The target is a TfoX/Sxy family protein from a Candidatus Dojkabacteria bacterium.

Target sequence: MAYNEDLVGRIRSVLSSRSGVEEKNLFGGLTFAINGNMCCSISDKTGLILRVGTEKYEEALAMPNMQPRMLGEKKMNGMVVAEPAAYASDEDLAKIVNMAADVAAALPPKEKK

Starting nanobody, numbered sequentially along the chain: QVQLVESGGGLVQAGGSLRLSCVVSGSTSGMFREGWYRQAPGKQRELVAAITTKGVTYYVDSVKGRFTISKDNAKKTVYLQMNSLKPEDTADYFCNLAKVLGRLYEVWGQGTQVTVSS

All structures and effects described here are computed predictions, assessed at the binding interface rather than measured.

## Mutant 1

Arg33→Tyr + Thr52→Lys is predicted to impair binding severely. In the starting nanobody, Arg33 in CDR1 hydrogen-bonds to the backbone of target Leu61, Met63 and Met66. Thr52 in CDR2 hydrogen-bonds to target Glu58 and rests against the helix bearing Glu58, Leu61 and Ala62. The mutant cannot be placed reliably on the target. A rigid ring may be unable to reproduce the backbone bonds, and lysine may be too long for the threonine's site.

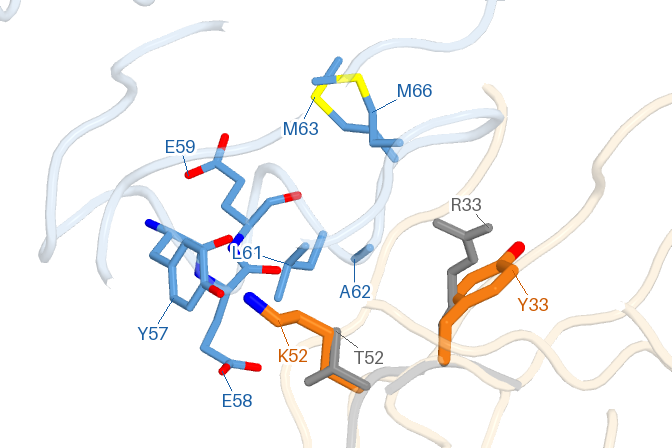
Arg33→Tyr + Thr52→Lys laid onto the earlier pose near target Glu58, Leu61, Ala62, Met63 and Met66, with old side chains gray, new ones orange and target residues blue. The close-ups each come from a single predicted structure, whose polar contacts are dashed; the description keeps to bonds found in a majority of the models.

## Mutant 2

Val100→Tyr is expected to reduce affinity. The valine, in CDR3, makes nonpolar contact with target Pro68 and Met70, whereas the tyrosine version yields no dependable complex. This patch probably suits a compact side chain better than a large ring.

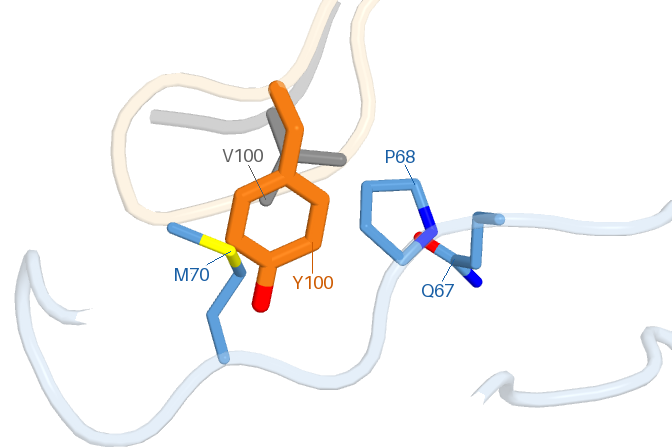
Val100→Tyr beside target Gln67, Pro68 and Met70.

## Mutant 3

With Tyr58→Phe, predicted binding is essentially unchanged. Both rings at this CDR2 position lie against target Ala62, Met63 and Pro64, where the helix gives way to a loop. The ring therefore appears to matter more than the hydroxyl. The starting sequence remains the working design.

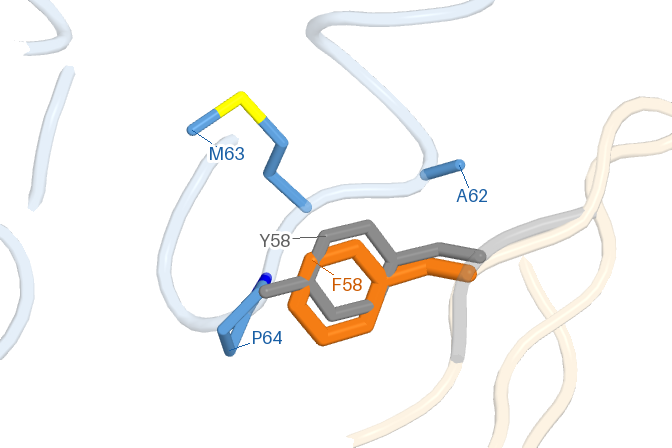
Tyr58→Phe beside target Ala62, Met63 and Pro64.

## Mutant 4

Ala50→Lys + Val56→Leu + Leu104→Phe is expected to reduce affinity sharply. Beforehand, binder Ala50 only grazes target Ala62, Val56 leans on target Glu58, and Leu104 meets target Gln67. Every replacement is larger, and no convincing binding mode emerges. Crowding or a partly buried lysine charge could be responsible, but the edits cannot be separated.

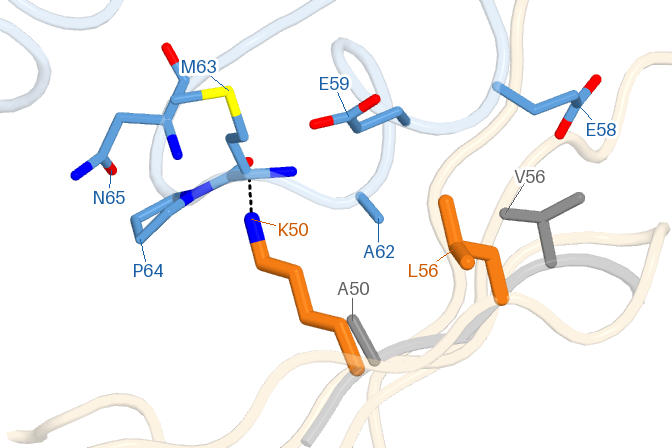
Val56→Leu and Ala50→Lys near target Glu58, Ala62, Met63 and Pro64.

## Mutant 5

Tyr58→Trp + Leu101→Glu is predicted to improve binding. Tryptophan covers the same target residues as tyrosine, Ala62, Met63 and Pro64, and its broader ring may bury them more fully. Position 101 in CDR3 has no persistent target contact with either side chain. That makes the tryptophan the likelier contributor, though it is not tested alone. Both edits enter the working design.

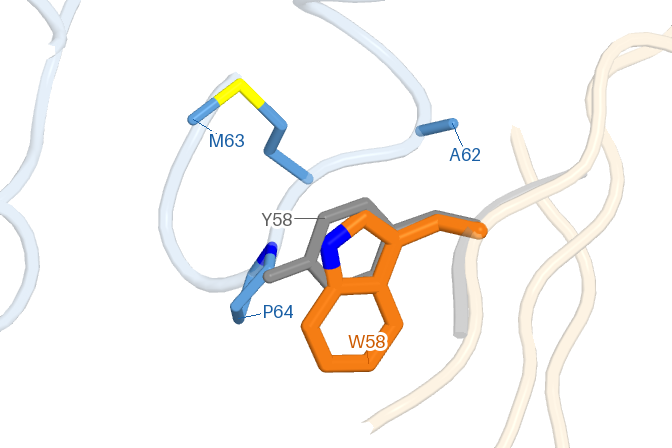
Tyr58→Trp beside target Ala62, Met63 and Pro64.

## Mutant 6

For Phe32→Tyr + Trp58→Leu + Val100→Phe, predicted binding is greatly reduced. In CDR1, Tyr32 keeps the phenylalanine's contacts with target Leu61, Gln67 and Pro68, and adds a hydrogen bond to the Met66 backbone. However, binder Leu58 no longer reaches target Pro64, and Phe100 retains target Met70 but loses Pro68. Poorer coverage of these prolines, which offer good nonpolar packing surfaces, may outweigh the new bond.

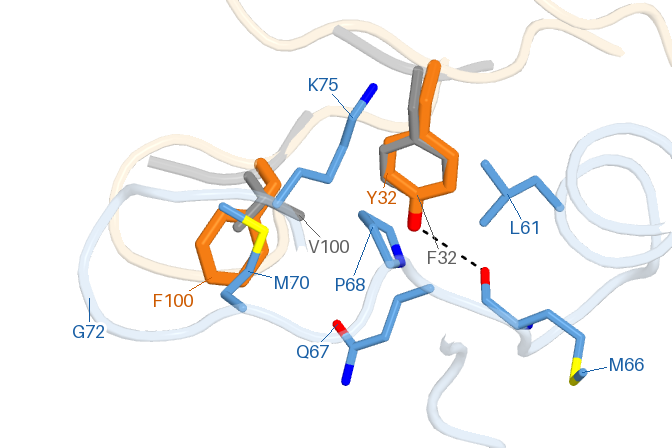
Phe32→Tyr and Val100→Phe near target Leu61, Met66, Gln67, Pro68 and Met70.

## Mutant 7

Gly30→Ile + Phe32→Tyr + Lys54→Arg is predicted to impair binding. Binder Gly30 brushes target Lys75, while isoleucine makes no lasting contact. Tyr32 again bonds to the target's Met66 backbone, and Arg54 in CDR2 sits against target Glu58 as lysine does. These contacts do not explain the decline. Losing glycine's flexibility might strain CDR1, or burying the tyrosine hydroxyl might cost more than its bond returns.

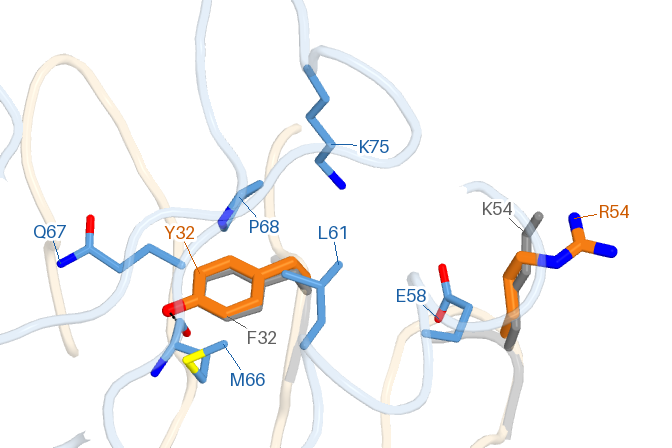
Phe32→Tyr and Lys54→Arg near target Glu58, Leu61, Met66, Gln67 and Pro68.

## Mutant 8

With Trp58→Tyr + Leu104→Tyr, predicted binding is reduced. The contact partners stay the same: target Ala62, Met63 and Pro64 for binder position 58, and target Gln67 for position 104 in CDR3. The result fits an advantage for the larger tryptophan ring, although a poorer fit of Tyr104 could also account for it.

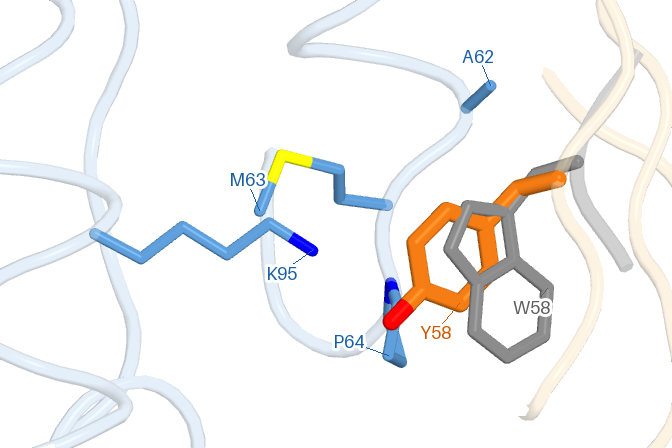
Trp58→Tyr beside target Ala62, Met63 and Pro64.

## Mutant 9

Glu101→Arg leaves predicted binding about the same. Neither side chain engages the target consistently, so reversing the charge seems to matter little. This indirectly supports Trp58 as the source of the gain in mutant 5. The working design keeps Glu101.

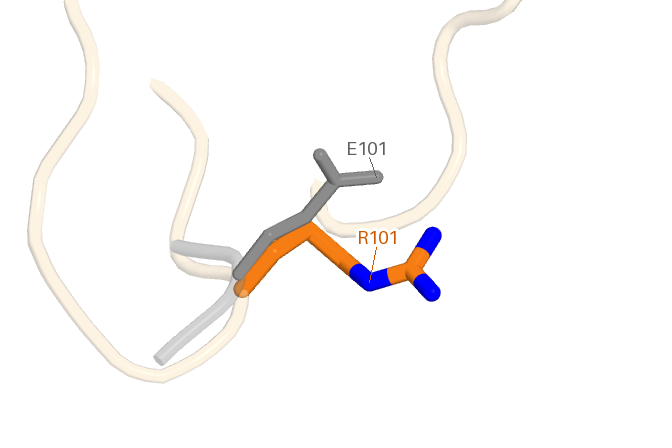
Glu101→Arg, with no target residue close enough to be drawn.

## Mutant 10

A large drop in affinity is expected from Arg33→Val + Thr52→Asn. In the working design, Arg33 touches target Ala62 and now hydrogen-bonds only to the Met63 backbone, while Thr52 bonds to target Glu58 and fits against the helix. The mutant's placement is uncertain. Valine has no side-chain donor for the backbone, and asparagine lacks threonine's methyl group. As in mutant 1, either edit could be the cause.

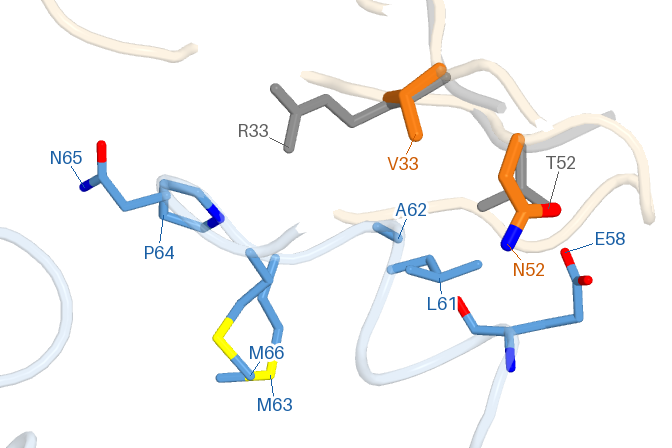
Arg33→Val + Thr52→Asn laid onto the earlier pose near target Glu58, Leu61, Ala62 and Met63.

## Mutant 11

Phe32→Met is predicted to impair binding strongly. The phenylalanine spans target Leu61 on the helix and Gln67 and Pro68 on the strand, and with methionine no trustworthy complex forms in the model. Hydrophobicity alone is apparently insufficient here, and a flat, rigid ring probably fits better than a flexible chain.

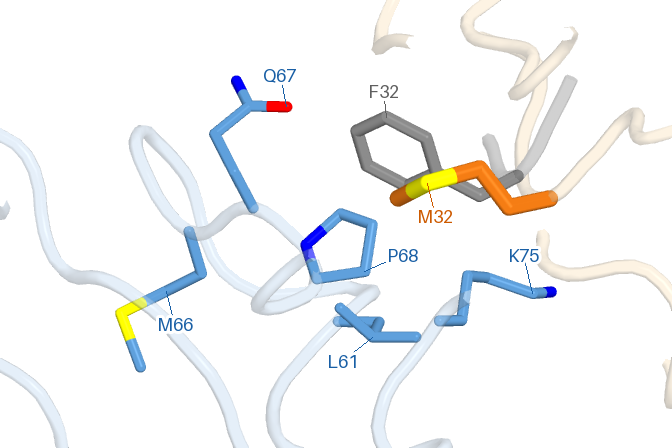
Phe32→Met near target Leu61, Met66, Gln67 and Pro68.

## Mutant 12

With Arg33→Lys, predicted binding is improved. Where the arginine bonds only to the backbone of target Met63, lysine bonds to that of Leu61, Met63 and Met66. It also packs against Leu61 as well as Ala62. Backbone carbonyls at the end of a helix are good partners for a positive group, and lysine's compact ammonium may fit among them better than the broad guanidinium.

Binder Phe32 loses its contact with target Leu61, and Thr52 stops packing against target Glu58 but keeps its hydrogen bond. Lys33 is carried into the working design.

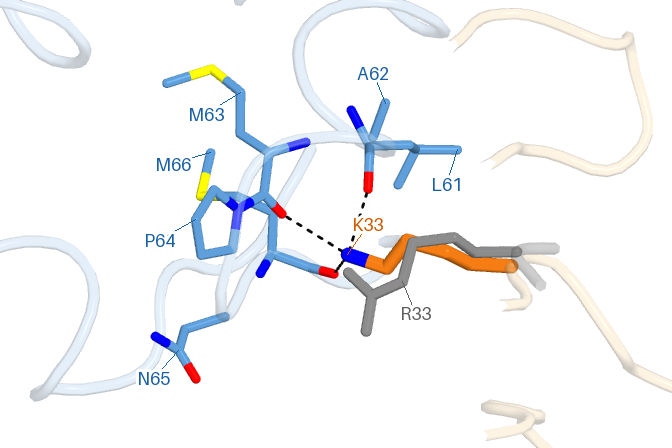
Arg33→Lys near target Leu61, Ala62, Met63 and Met66.

## Mutant 13

Thr52→Ile + Val100→Trp + Gly102→Arg is expected to reduce affinity substantially. Ile52 packs against target Glu58, Leu61 and Ala62 but cannot make threonine's hydrogen bond. Trp100 keeps target Met70 and bonds to the Gly72 backbone, yet loses Pro68. Position 102 in CDR3 finds no stable partner as glycine or arginine.

Elsewhere, binder Lys54 gains a salt bridge to target Glu58, and Phe32 regains target Leu61 as Lys33 stops packing on it. The new contacts apparently fail to compensate, with the lost threonine bond and Pro68 contact both plausible costs.

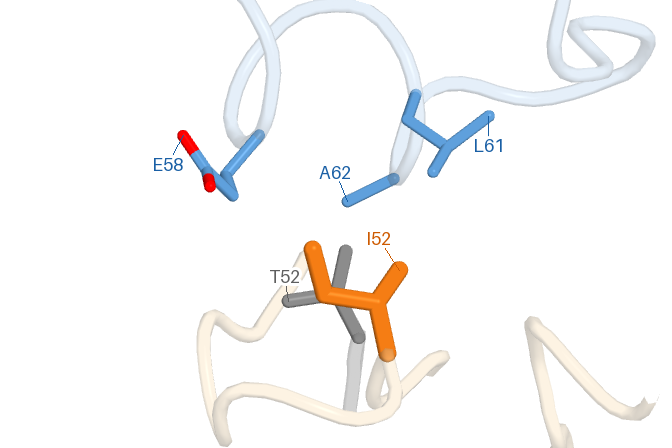
Thr52→Ile beside target Glu58, Leu61 and Ala62.

## Mutant 14

Predicted binding is much reduced by Phe32→Thr. The short side chain keeps target Pro68 but loses Gln67. The changes also spread, as binder Lys33 loses its contact with target Ala62, Thr52 with Leu61, and Val100 with Pro68. Together with mutant 11, this suggests that the ring helps seat the surrounding loops.

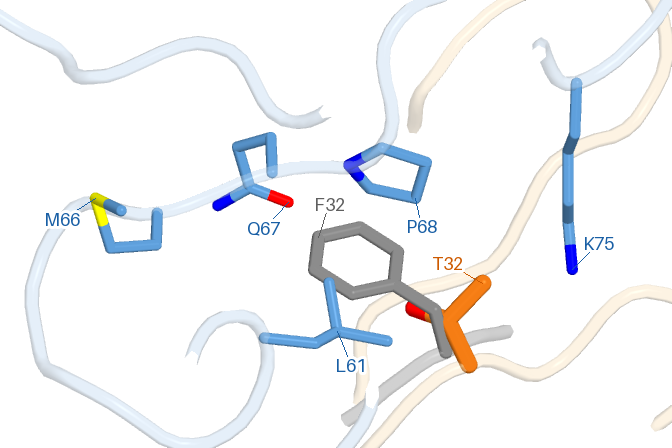
Phe32→Thr near target Leu61, Gln67 and Pro68.

## Mutant 15

Met31→Ser + Val56→Arg + Leu104→Val is predicted to impair binding heavily. In the working design, Met31 in CDR1 skims target Lys75, Val56 contacts target Glu58, and Leu104 contacts target Gln67. The mutant has no well-defined position on the target. Although arginine could in principle pair with the helix's glutamates, it may be too bulky here, or shortening the other side chains may remove useful packing.

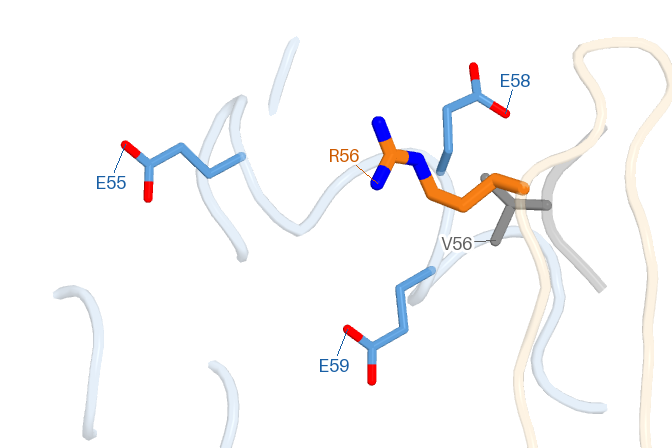
Val56→Arg near target Glu55, Glu58 and Glu59.

## Mutant 16

Ala98→Gln + Gly102→Arg + Tyr105→Arg is expected to enhance affinity. None of these CDR3 positions holds a regular target contact beforehand. Now Arg102 lies against Glu73 in a target loop and forms a salt bridge with it, Gln98 lightly touches target Met66, and Arg105 remains unengaged.

The salt bridge is the most evident explanation, but no mutant isolates it. Arg102 makes no such contact in mutant 13, so its reach probably depends on the rest of the loop. All three edits are kept.

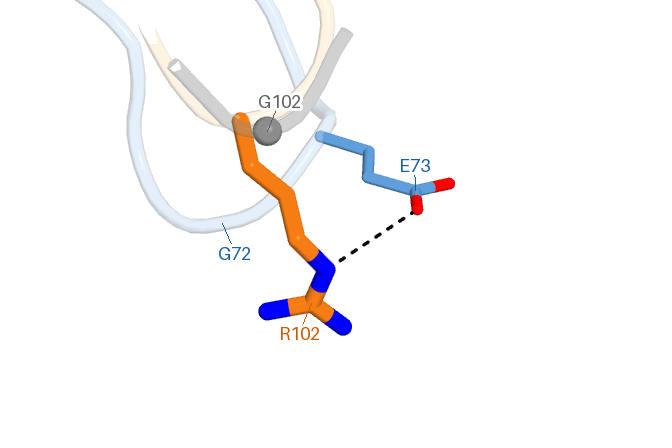
Gly102→Arg beside target Gly72 and Glu73.

## Final design

Mutant 16 is the best design overall, with a confidently modelled interface and predicted binding greatly improved over the start. It carries Arg33→Lys + Tyr58→Trp + Ala98→Gln + Leu101→Glu + Gly102→Arg + Tyr105→Arg.

Final sequence: QVQLVESGGGLVQAGGSLRLSCVVSGSTSGMFKEGWYRQAPGKQRELVAAITTKGVTWYVDSVKGRFTISKDNAKKTVYLQMNSLKPEDTADYFCNLQKVERRLREVWGQGTQVTVSS

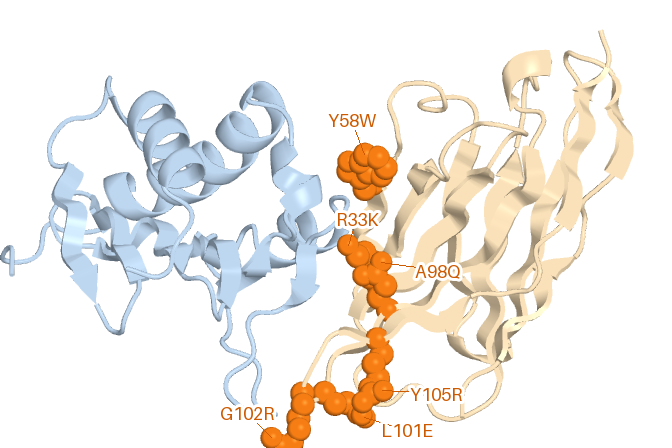
The whole final complex, with the target pale blue, the binder pale orange and side chains that differ from the start as orange spheres.

## What the target wants

The predictions favor a binder that covers the target's helix, loop and strand from Glu58 to Met70. The clearest preferences, each supported by single edits, are binder Lys33 for the backbone of target Leu61, Met63 and Met66, Phe32 against target Gln67 and Pro68, and compact Val100 on target Pro68 and Met70. Binder position 58 appears to need an aromatic ring over target Ala62, Met63 and Pro64, preferably tryptophan, with framework Leu47 also touching Pro64.

On evidence from combined edits only, the predictions also favor keeping the small hydrogen-bond donor Thr52, along with Lys54 and Val56, around target Glu58, and keeping Leu104 against target Gln67. Binder Arg102 can extend the interface to target Glu73, while position 101 tolerates either charge.

The predictions argue against nonaromatic replacements for binder Phe32, large rings at position 100 and, less certainly, extra bulk at positions 50, 52 and 56. New polar contacts bring no predicted gain in the mutants that also give up packing on target Pro64 or Pro68.